How do you grip a protein surface that mixes broad aromatic rings with charged and polar groups? Water must be displaced from the greasy parts without leaving the polar ones stranded. That is the problem at this site on a bacterial nucleotidyl transferase of the AbiEii/AbiGii toxin family, and our starting point is a 76-residue, three-helix minibinder. Nothing here has been assayed: every structure and every effect on binding is a model's prediction.

The target sequence: MQPQPPKQISEYANACLEALVASGLGRTVSLGGAFGLMHYFEYRPTYDVDAWWHESVTTEEQQQVMQVLVTALERYGRVQVRTWGDVTSIELQTNIKKVFSFQIARRSVQLEPAQPTVWPGVLLDSFSDLVASKWWHW

The starting binder: MEEKIDKLIQLFELLRKFFEEMKKAFKEFIEETYDDDDDEEGFKKFKRKAKKKFYKFMKKLTEKYPEEIIEILLLF

Backbone model:
């Protein structure tokens, strides 16, 4: 199944992905979750981005990505970084309401290579890997 | 419509069989580590192997029933 760019994404998601591209850090992540599934069929709308760290990502690169995402979102409101287990969540709040998150996790299973996206360097999980991860975490 | 329903029944039967296999594997894991072993590393390794088997199973299922998988995803 061939992916296509989503017709509509939030301005926050776009700002984050463009910042990763501009910093040369797009290659550190692969898009997953509902945001990833939207490339393959008309799935439920989502404002958030879910991604996986690339296998070769270094701790230094992870810190750089987190700073790039924080900087990209700060013009819109207060940004909070939260971590639990292997998940890092960069969260944007307007007033006292969370309005967007970019979540990145370390994966343990990937069966098929990730595919290119319209954001140079940024990858997208295969359809079968997206389906499997969605069902596993259901 | 009857063909679609038959495909869905086949898909869920395969899921049921896979789940029963995973339950059996988990029971065997528990029995093999029974003797005074509080092995968090062994459980993590079992869980990762189970996840990989699940991904392989779901890959085959997605290749065989892509439309049905999408329809189920739209429910949750």
């Amino acid at each position: 199944m061939q992916p296509q760019p989503p017709k509509q994404i939030s301005e926050y998601a776009n700002a984050c992905l463009e910042a990763l591209v501009a910093s040369g850090l797009g290659r550190t992540v692969s898009l997953g979750g509902a945001f990833g599934l939207m490339h393959y069929f008309e799935y439920r709308p989502t404002y958030d981005v879910d991604a996986w760290w690339h296998e070769s990502v270094t701790t230094e690169e992870q810190q750089q990505v987190m700073q790039v995402l924080v900087t990209a979102l700060e013009r819109y409101g207060r940004v909070q970084v939260r971590t639990w287990g292997d998940v890092t969540s960069i969260e944007l709040q307007t007033n006292i309401k969370k309005v967007f998150s970019f979540q990145i996790a370390r994966r343990s299973v990937q069966l098929e290579p990730a595919q290119p996206t319209v954001w140079p360097g940024v990858l997208l999980d295969s359809f079968s890997d997206l389906v499997a991860s969605k069902w596993w975490h259901w | 419509m009857e063909e679609k329903i038959d495909k869905l029944i086949q898909l869920f039967e395969l899921l049921r069989k896979f789940f029963e296999e995973m339950k059996k594997a988990f029971k065997e894991f528990i029995e093999e580590t029974y003797d005074d072993d509080d092995d968090e590393e062994g459980f993590k390794k079992f869980k990762r192997k189970a996840k990989k088997k699940f991904y392989k199973f779901m890959k085959k299922l997605t290749e065989k029933y892509p439309e049905e998988i999408i329809e189920i995803l739209l429910l949750f």

All mutations are in the binder, and each design is compared with the parent, the best sequence so far.

Is a design with tyrosine 34 to lysine, isoleucine 70 to leucine and phenylalanine 76 to glutamine going to bind worse? Yes, much worse, the model predicts. Position 34 lies away from the interface, and Leu70, in helix 3, still meets target Phe41 and Phe127. But the binder's tail lets go of target Trp138, and its Leu73 slips off target Phe41. No single mutation can be blamed.

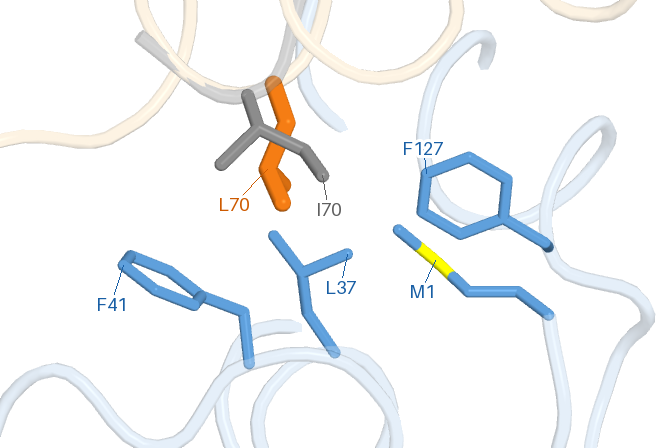
Isoleucine 70 to leucine near target Met1, Leu37, Phe41 and Phe127, with the old side chain gray, the new one orange and the target blue. Each close-up shows one of several predicted models, with close polar atoms joined by dashes; the discussion ignores those that don't recur across predictions.

Are lysine 52 to glutamine and phenylalanine 76 to tryptophan harmful or helpful? Neither, by prediction. The larger terminal ring touches target Trp135 as well as Trp138, while Gln52 in helix 2 keeps target Val109 but loses Leu111. The gain and loss may cancel. The parent stays.

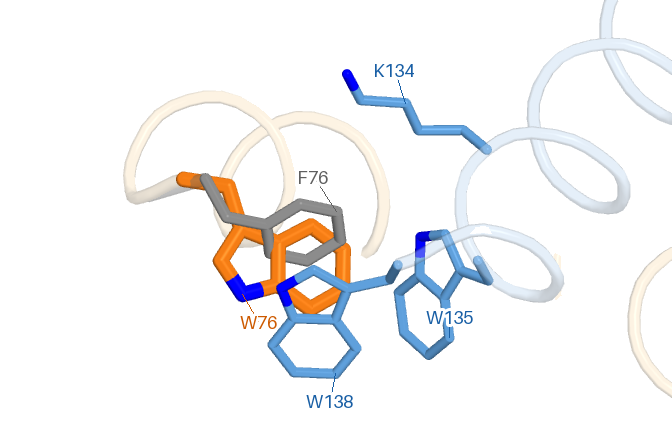
Phenylalanine 76 to tryptophan beside target Lys134, Trp135 and Trp138.

What is the expected outcome of lysine 47 to arginine with lysine 51 to glutamine? Probably unchanged binding. Position 47 only grazes target Trp136 either way. Gln51 still lies against target Val109 and Trp136 but drops the hydrogen bond to Ser108, suggesting that this bond is dispensable.

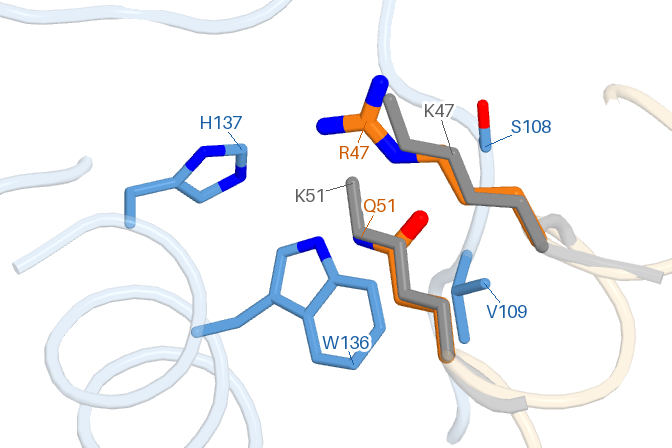
Lysine 51 to glutamine and lysine 47 to arginine, with target Ser108, Val109, Trp136 and His137.

Do phenylalanine 26 to lysine and phenylalanine 76 to glutamine tend to improve or spoil binding? They improve it in the model, and this design becomes the parent. Gln76 trades its contact with target Trp138 for a hydrogen bond to Trp135. That target Trp138 now meets the binder's Met22, Phe46 and new Lys26, where the old phenylalanine made no lasting contact. Lysine's long, positively tipped chain suits an aromatic face, though the two mutations share the credit.

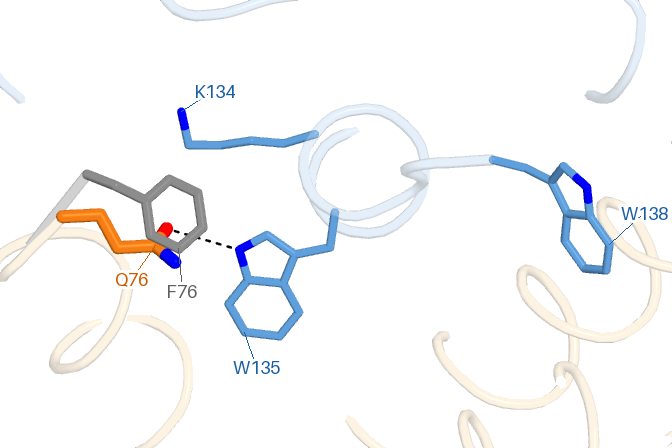
Phenylalanine 76 to glutamine beside target Lys134, Trp135 and Trp138.

Should lysine 47 to arginine and threonine 62 to valine go into affinity maturation? They are optional; predicted binding seems unaffected. Arg47 holds target Trp138 more loosely than lysine does. Val62, similar in shape to threonine, keeps target Phe127 and Ser128 but loses Val131. The hydroxyl appears unnecessary, and the parent stands.

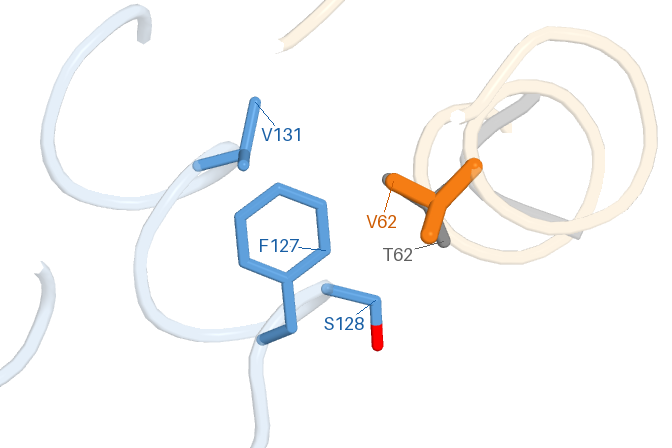
Threonine 62 to valine against target Phe127, Ser128 and Val131.

Suppose we introduce phenylalanine 43 to histidine and isoleucine 69 to leucine: what happens to binding? It is predicted to decrease. Position 43 gives up only a faint touch on target Trp138. In helix 3, Ile69 spans target Phe127, Val131 and Trp135, whereas Leu69 reaches just Trp135. Moving the side chain's branch point may spoil the fit.

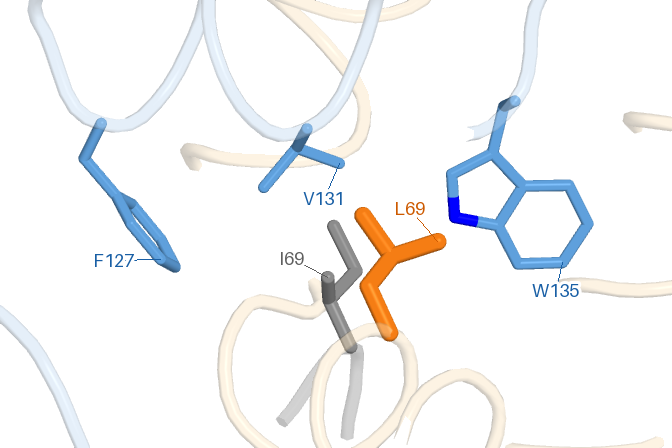
Isoleucine 69 to leucine, with target Phe127, Val131 and Trp135.

Will a design with phenylalanine 43 to leucine, isoleucine 70 to leucine and glutamine 76 to serine bind any better? No, far worse, by prediction. The short Ser76 loses the hydrogen bond to target Trp135, and Leu43 no longer brushes target Trp138. Leu70 keeps target Met1, Phe41 and Phe127, yet this is its second appearance in a steep decline.

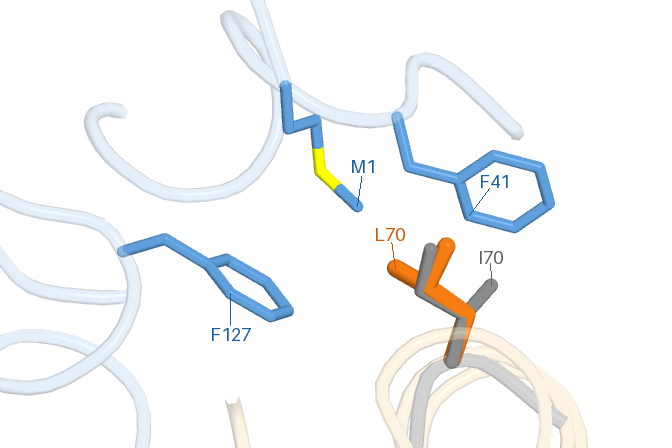
Isoleucine 70 to leucine among target Met1, Phe41 and Phe127.

Is it harmful or helpful to combine arginine 48 to alanine, tyrosine 55 to leucine and isoleucine 70 to threonine? Very harmful, the model suggests. Ala48 cannot hydrogen-bond to the backbone of target Ser108 as arginine does. Leu55, in helix 2, falls short of target Asp129 and Ser133. Thr70 keeps its neighbors but brings a hydroxyl to a greasy patch. Any of these could contribute.

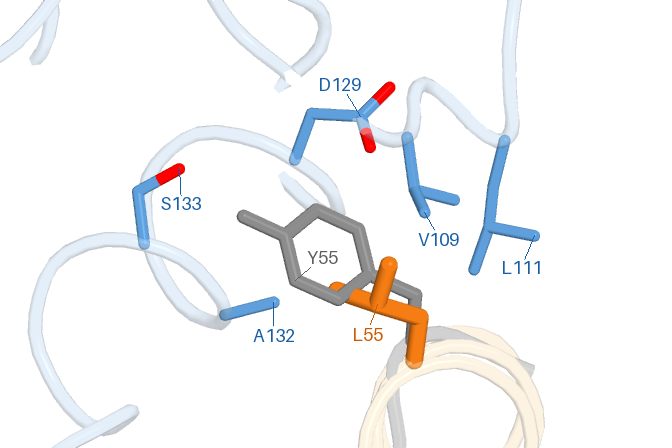
Tyrosine 55 to leucine, with target Val109, Leu111, Asp129, Ala132 and Ser133.

What should we expect from isoleucine 9 to lysine, arginine 48 to glutamine and leucine 74 to alanine? Probably little change in predicted binding. Position 9 is off the interface. Gln48 keeps the backbone hydrogen bond to target Ser108 and adds one to its side chain. Ala74 loses target Tyr43 and only skims Phe41, a loss that is either cheap or offset. We keep the parent.

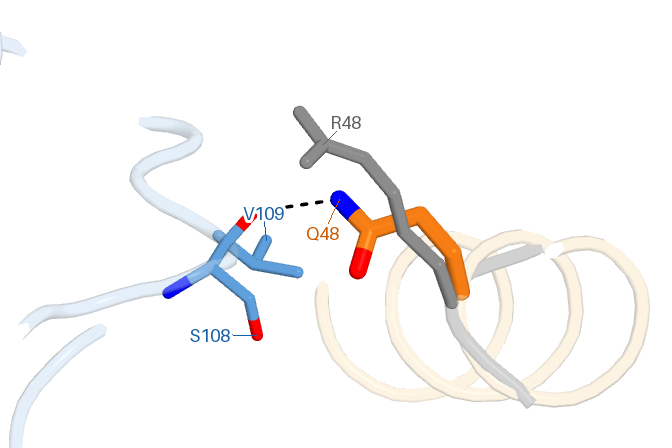
Arginine 48 to glutamine next to target Ser108 and Val109.

Would phenylalanine 19 to histidine, phenylalanine 54 to methionine and tyrosine 55 to phenylalanine improve or spoil binding? They tend to spoil it in the model. Met54 keeps target Ala132, Trp135 and Trp136, but Phe55, lacking the hydroxyl, loses target Asp129. His19 no longer grazes target Trp135, and the binder's Met22 and Lys26 leave target Trp138, so helix 1 may be part of the trouble.

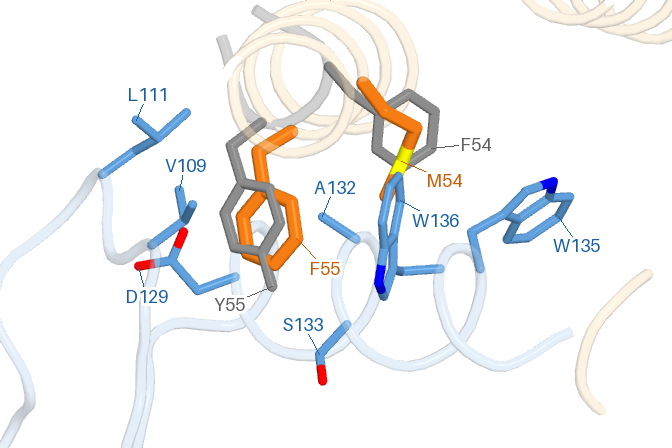
Tyrosine 55 to phenylalanine and phenylalanine 54 to methionine, with target Val109, Leu111, Asp129, Ala132, Ser133, Trp135 and Trp136.

Do leucine 15 to methionine and lysine 51 to glutamate belong in the maturation round? Optional; predicted binding holds level, and the parent stays. Met15 settles more firmly on target Trp135. Glu51 reverses the charge yet keeps the hydrogen bond to target Ser108 and the packing on Val109 and Trp136. Both side chains offer a carbon stem and a polar tip, which may be enough.

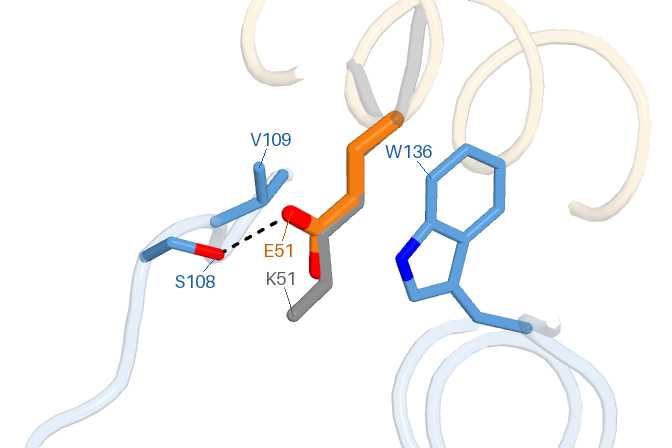
Lysine 51 to glutamate beside target Ser108, Val109 and Trp136.

What happens if we introduce leucine 15 to methionine, isoleucine 70 to leucine and leucine 73 to isoleucine? Predicted binding drops sharply. Met15 only brushes target Trp135, and Ile73 swaps target Phe41 for Tyr43. Leu70 again keeps its partners and again accompanies a large loss. Isoleucine's shape may matter here, although the contacts do not show why.

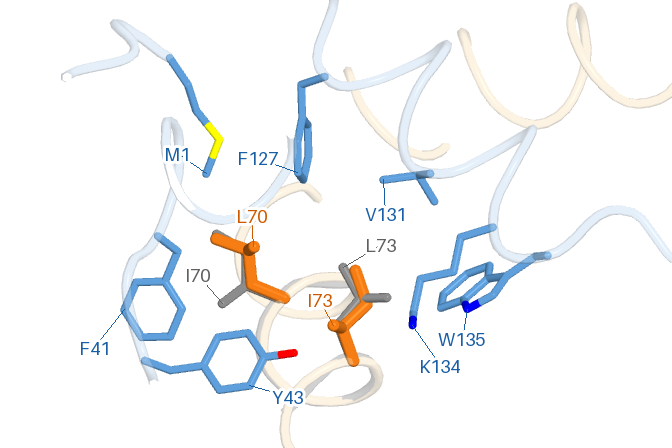
Leucine 73 to isoleucine and isoleucine 70 to leucine, with target Met1, Phe41, Tyr43, Phe127, Val131, Lys134 and Trp135.

Is a design with lysine 51 to valine and isoleucine 69 to tyrosine going to bind worse? Yes, far worse in the prediction, which finds no trustworthy bound arrangement. Valine lacks lysine's reach toward target Ser108, and tyrosine may be too bulky between target Phe127, Val131 and Trp135. Without a reliable structure, both ideas are guesses.

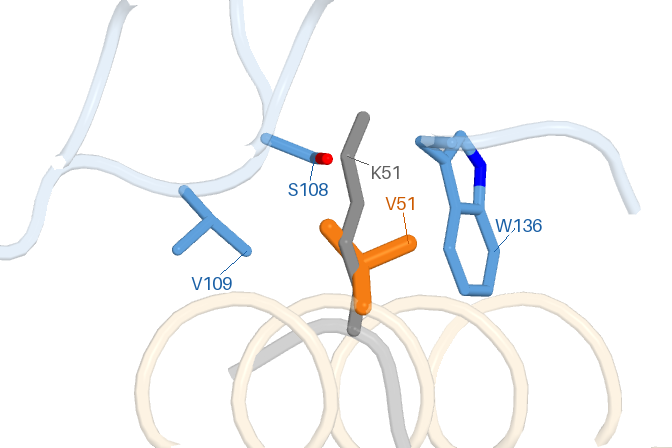
Lysine 51 to valine, with target Ser108, Val109 and Trp136.

Do arginine 48 to isoleucine and tyrosine 55 to serine harm or help? They harm predicted binding badly. Ile48 forfeits the hydrogen bond to target Ser108. Ser55 retains only target Leu111, abandoning Val109, Asp129, Ala132 and Ser133. A hydroxyl without the ring beneath it seems unable to fill this space.

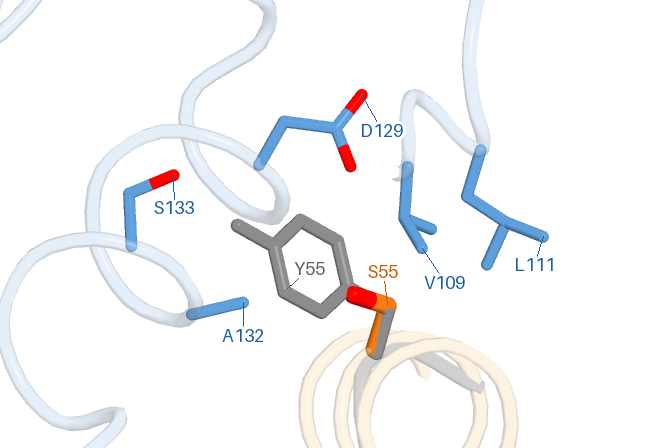
Tyrosine 55 to serine, with target Val109, Leu111, Asp129, Ala132 and Ser133.

What is the expected result of phenylalanine 54 to isoleucine with proline 66 to leucine? Probably greatly diminished binding, and the model cannot place the binder with confidence. In the parent, Phe54 rests on target Ala132, Trp135 and Trp136, while Pro66 just grazes target Met1. Losing the ring could hurt, as could losing a proline that may shape the start of helix 3.

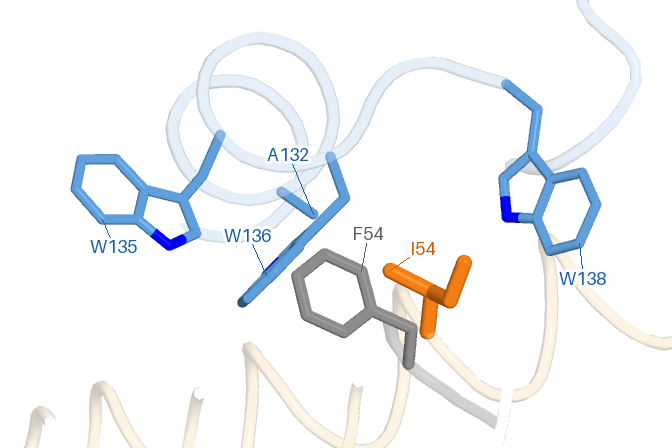
Phenylalanine 54 to isoleucine near target Ala132, Trp135, Trp136 and Trp138.

Do arginine 48 to histidine, lysine 51 to glutamate and methionine 58 to isoleucine improve or spoil binding? They tend to improve it, by prediction, giving a new parent. Ile58 covers target Val131, Ala132 and Trp135 just as methionine does, and Glu51 keeps lysine's partners. His48 loses the hydrogen bond to target Ser108, and the binder's Lys59 loses its salt bridge to target Glu112. These contacts do not explain the gain, though a stiffer side chain at 58 might.

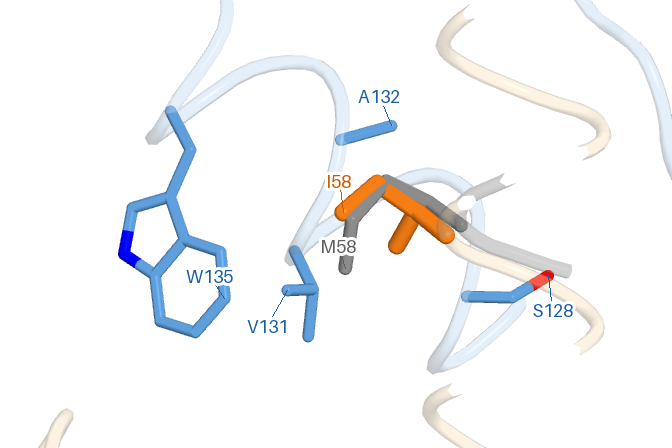
Methionine 58 to isoleucine, with target Ser128, Val131, Ala132 and Trp135.

Should aspartate 6 to glutamine, glutamate 51 to lysine and lysine 59 to arginine go into maturation? They are optional, with predicted binding about equal, so the parent remains. Position 6 makes no lasting contact, and Lys51 keeps glutamate's partners. Arg59 restores the salt bridge to target Glu112 without evident benefit, perhaps because water competes for both charges.

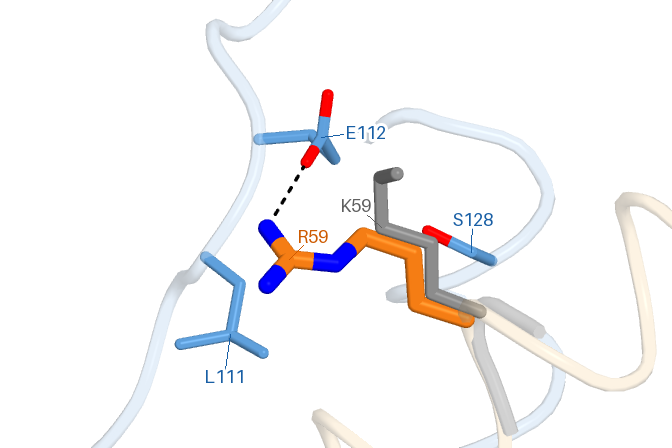
Lysine 59 to arginine beside target Leu111, Glu112 and Ser128.

Say we introduce leucine 11 to phenylalanine, glutamate 51 to lysine and isoleucine 69 to valine: what does binding do? It decreases in the model. Lys51 keeps the same contacts and has been tolerated before. Val69 still reaches target Phe127, Val131 and Trp135, but with one carbon fewer it may fill the space less well. Phe11, off the interface, could instead disturb the binder's own packing.

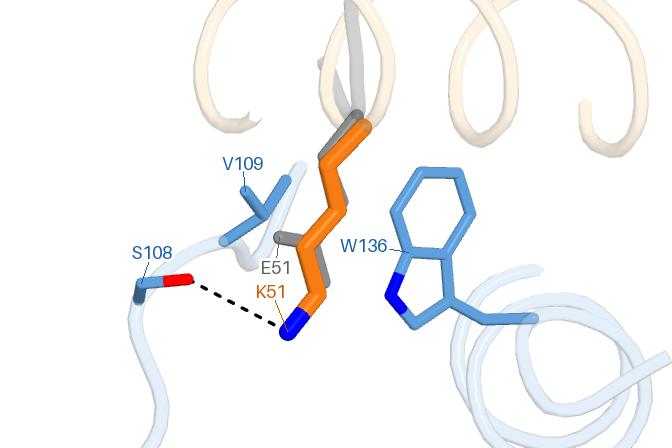
Glutamate 51 to lysine, with target Ser108, Val109 and Trp136.

The best design carries Lys26, His48, Glu51, Ile58 and Gln76. Its modelled interface is confident, and it is predicted to bind far better than the starting binder.

Its sequence: MEEKIDKLIQLFELLRKFFEEMKKAKKEFIEETYDDDDDEEGFKKFKHKAEKKFYKFIKKLTEKYPEEIIEILLLQ

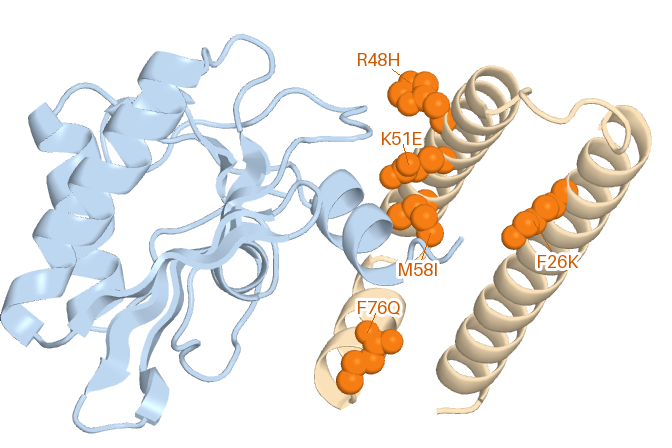
The final complex, with the target pale blue, the binder pale orange and side chains that differ from the start as orange spheres.

So what does this target want? The predictions favor a close hydrophobic fit along its helix from Phe127 to Trp135. Binder helix 2 supplies aromatic Phe54 and Tyr55 alongside aliphatic Ile58, and helix 3 adds Ile69, Ile70 and Leu73, the latter two also covering target Phe41. At the edge, the model favors lysine at binder position 26 against target Trp138, paired with a glutamine at 76 that hydrogen-bonds to target Trp135.

Binder positions 48, 51 and 59 accept several long polar side chains, and neither charge at 51 nor a salt bridge from 59 brings an evident advantage. The predictions argue against shrinking the rings at 54 and 55 or replacing the isoleucines at 69 and 70, even with close relatives. None of those positions was mutated alone, but every design that altered one is predicted to bind worse.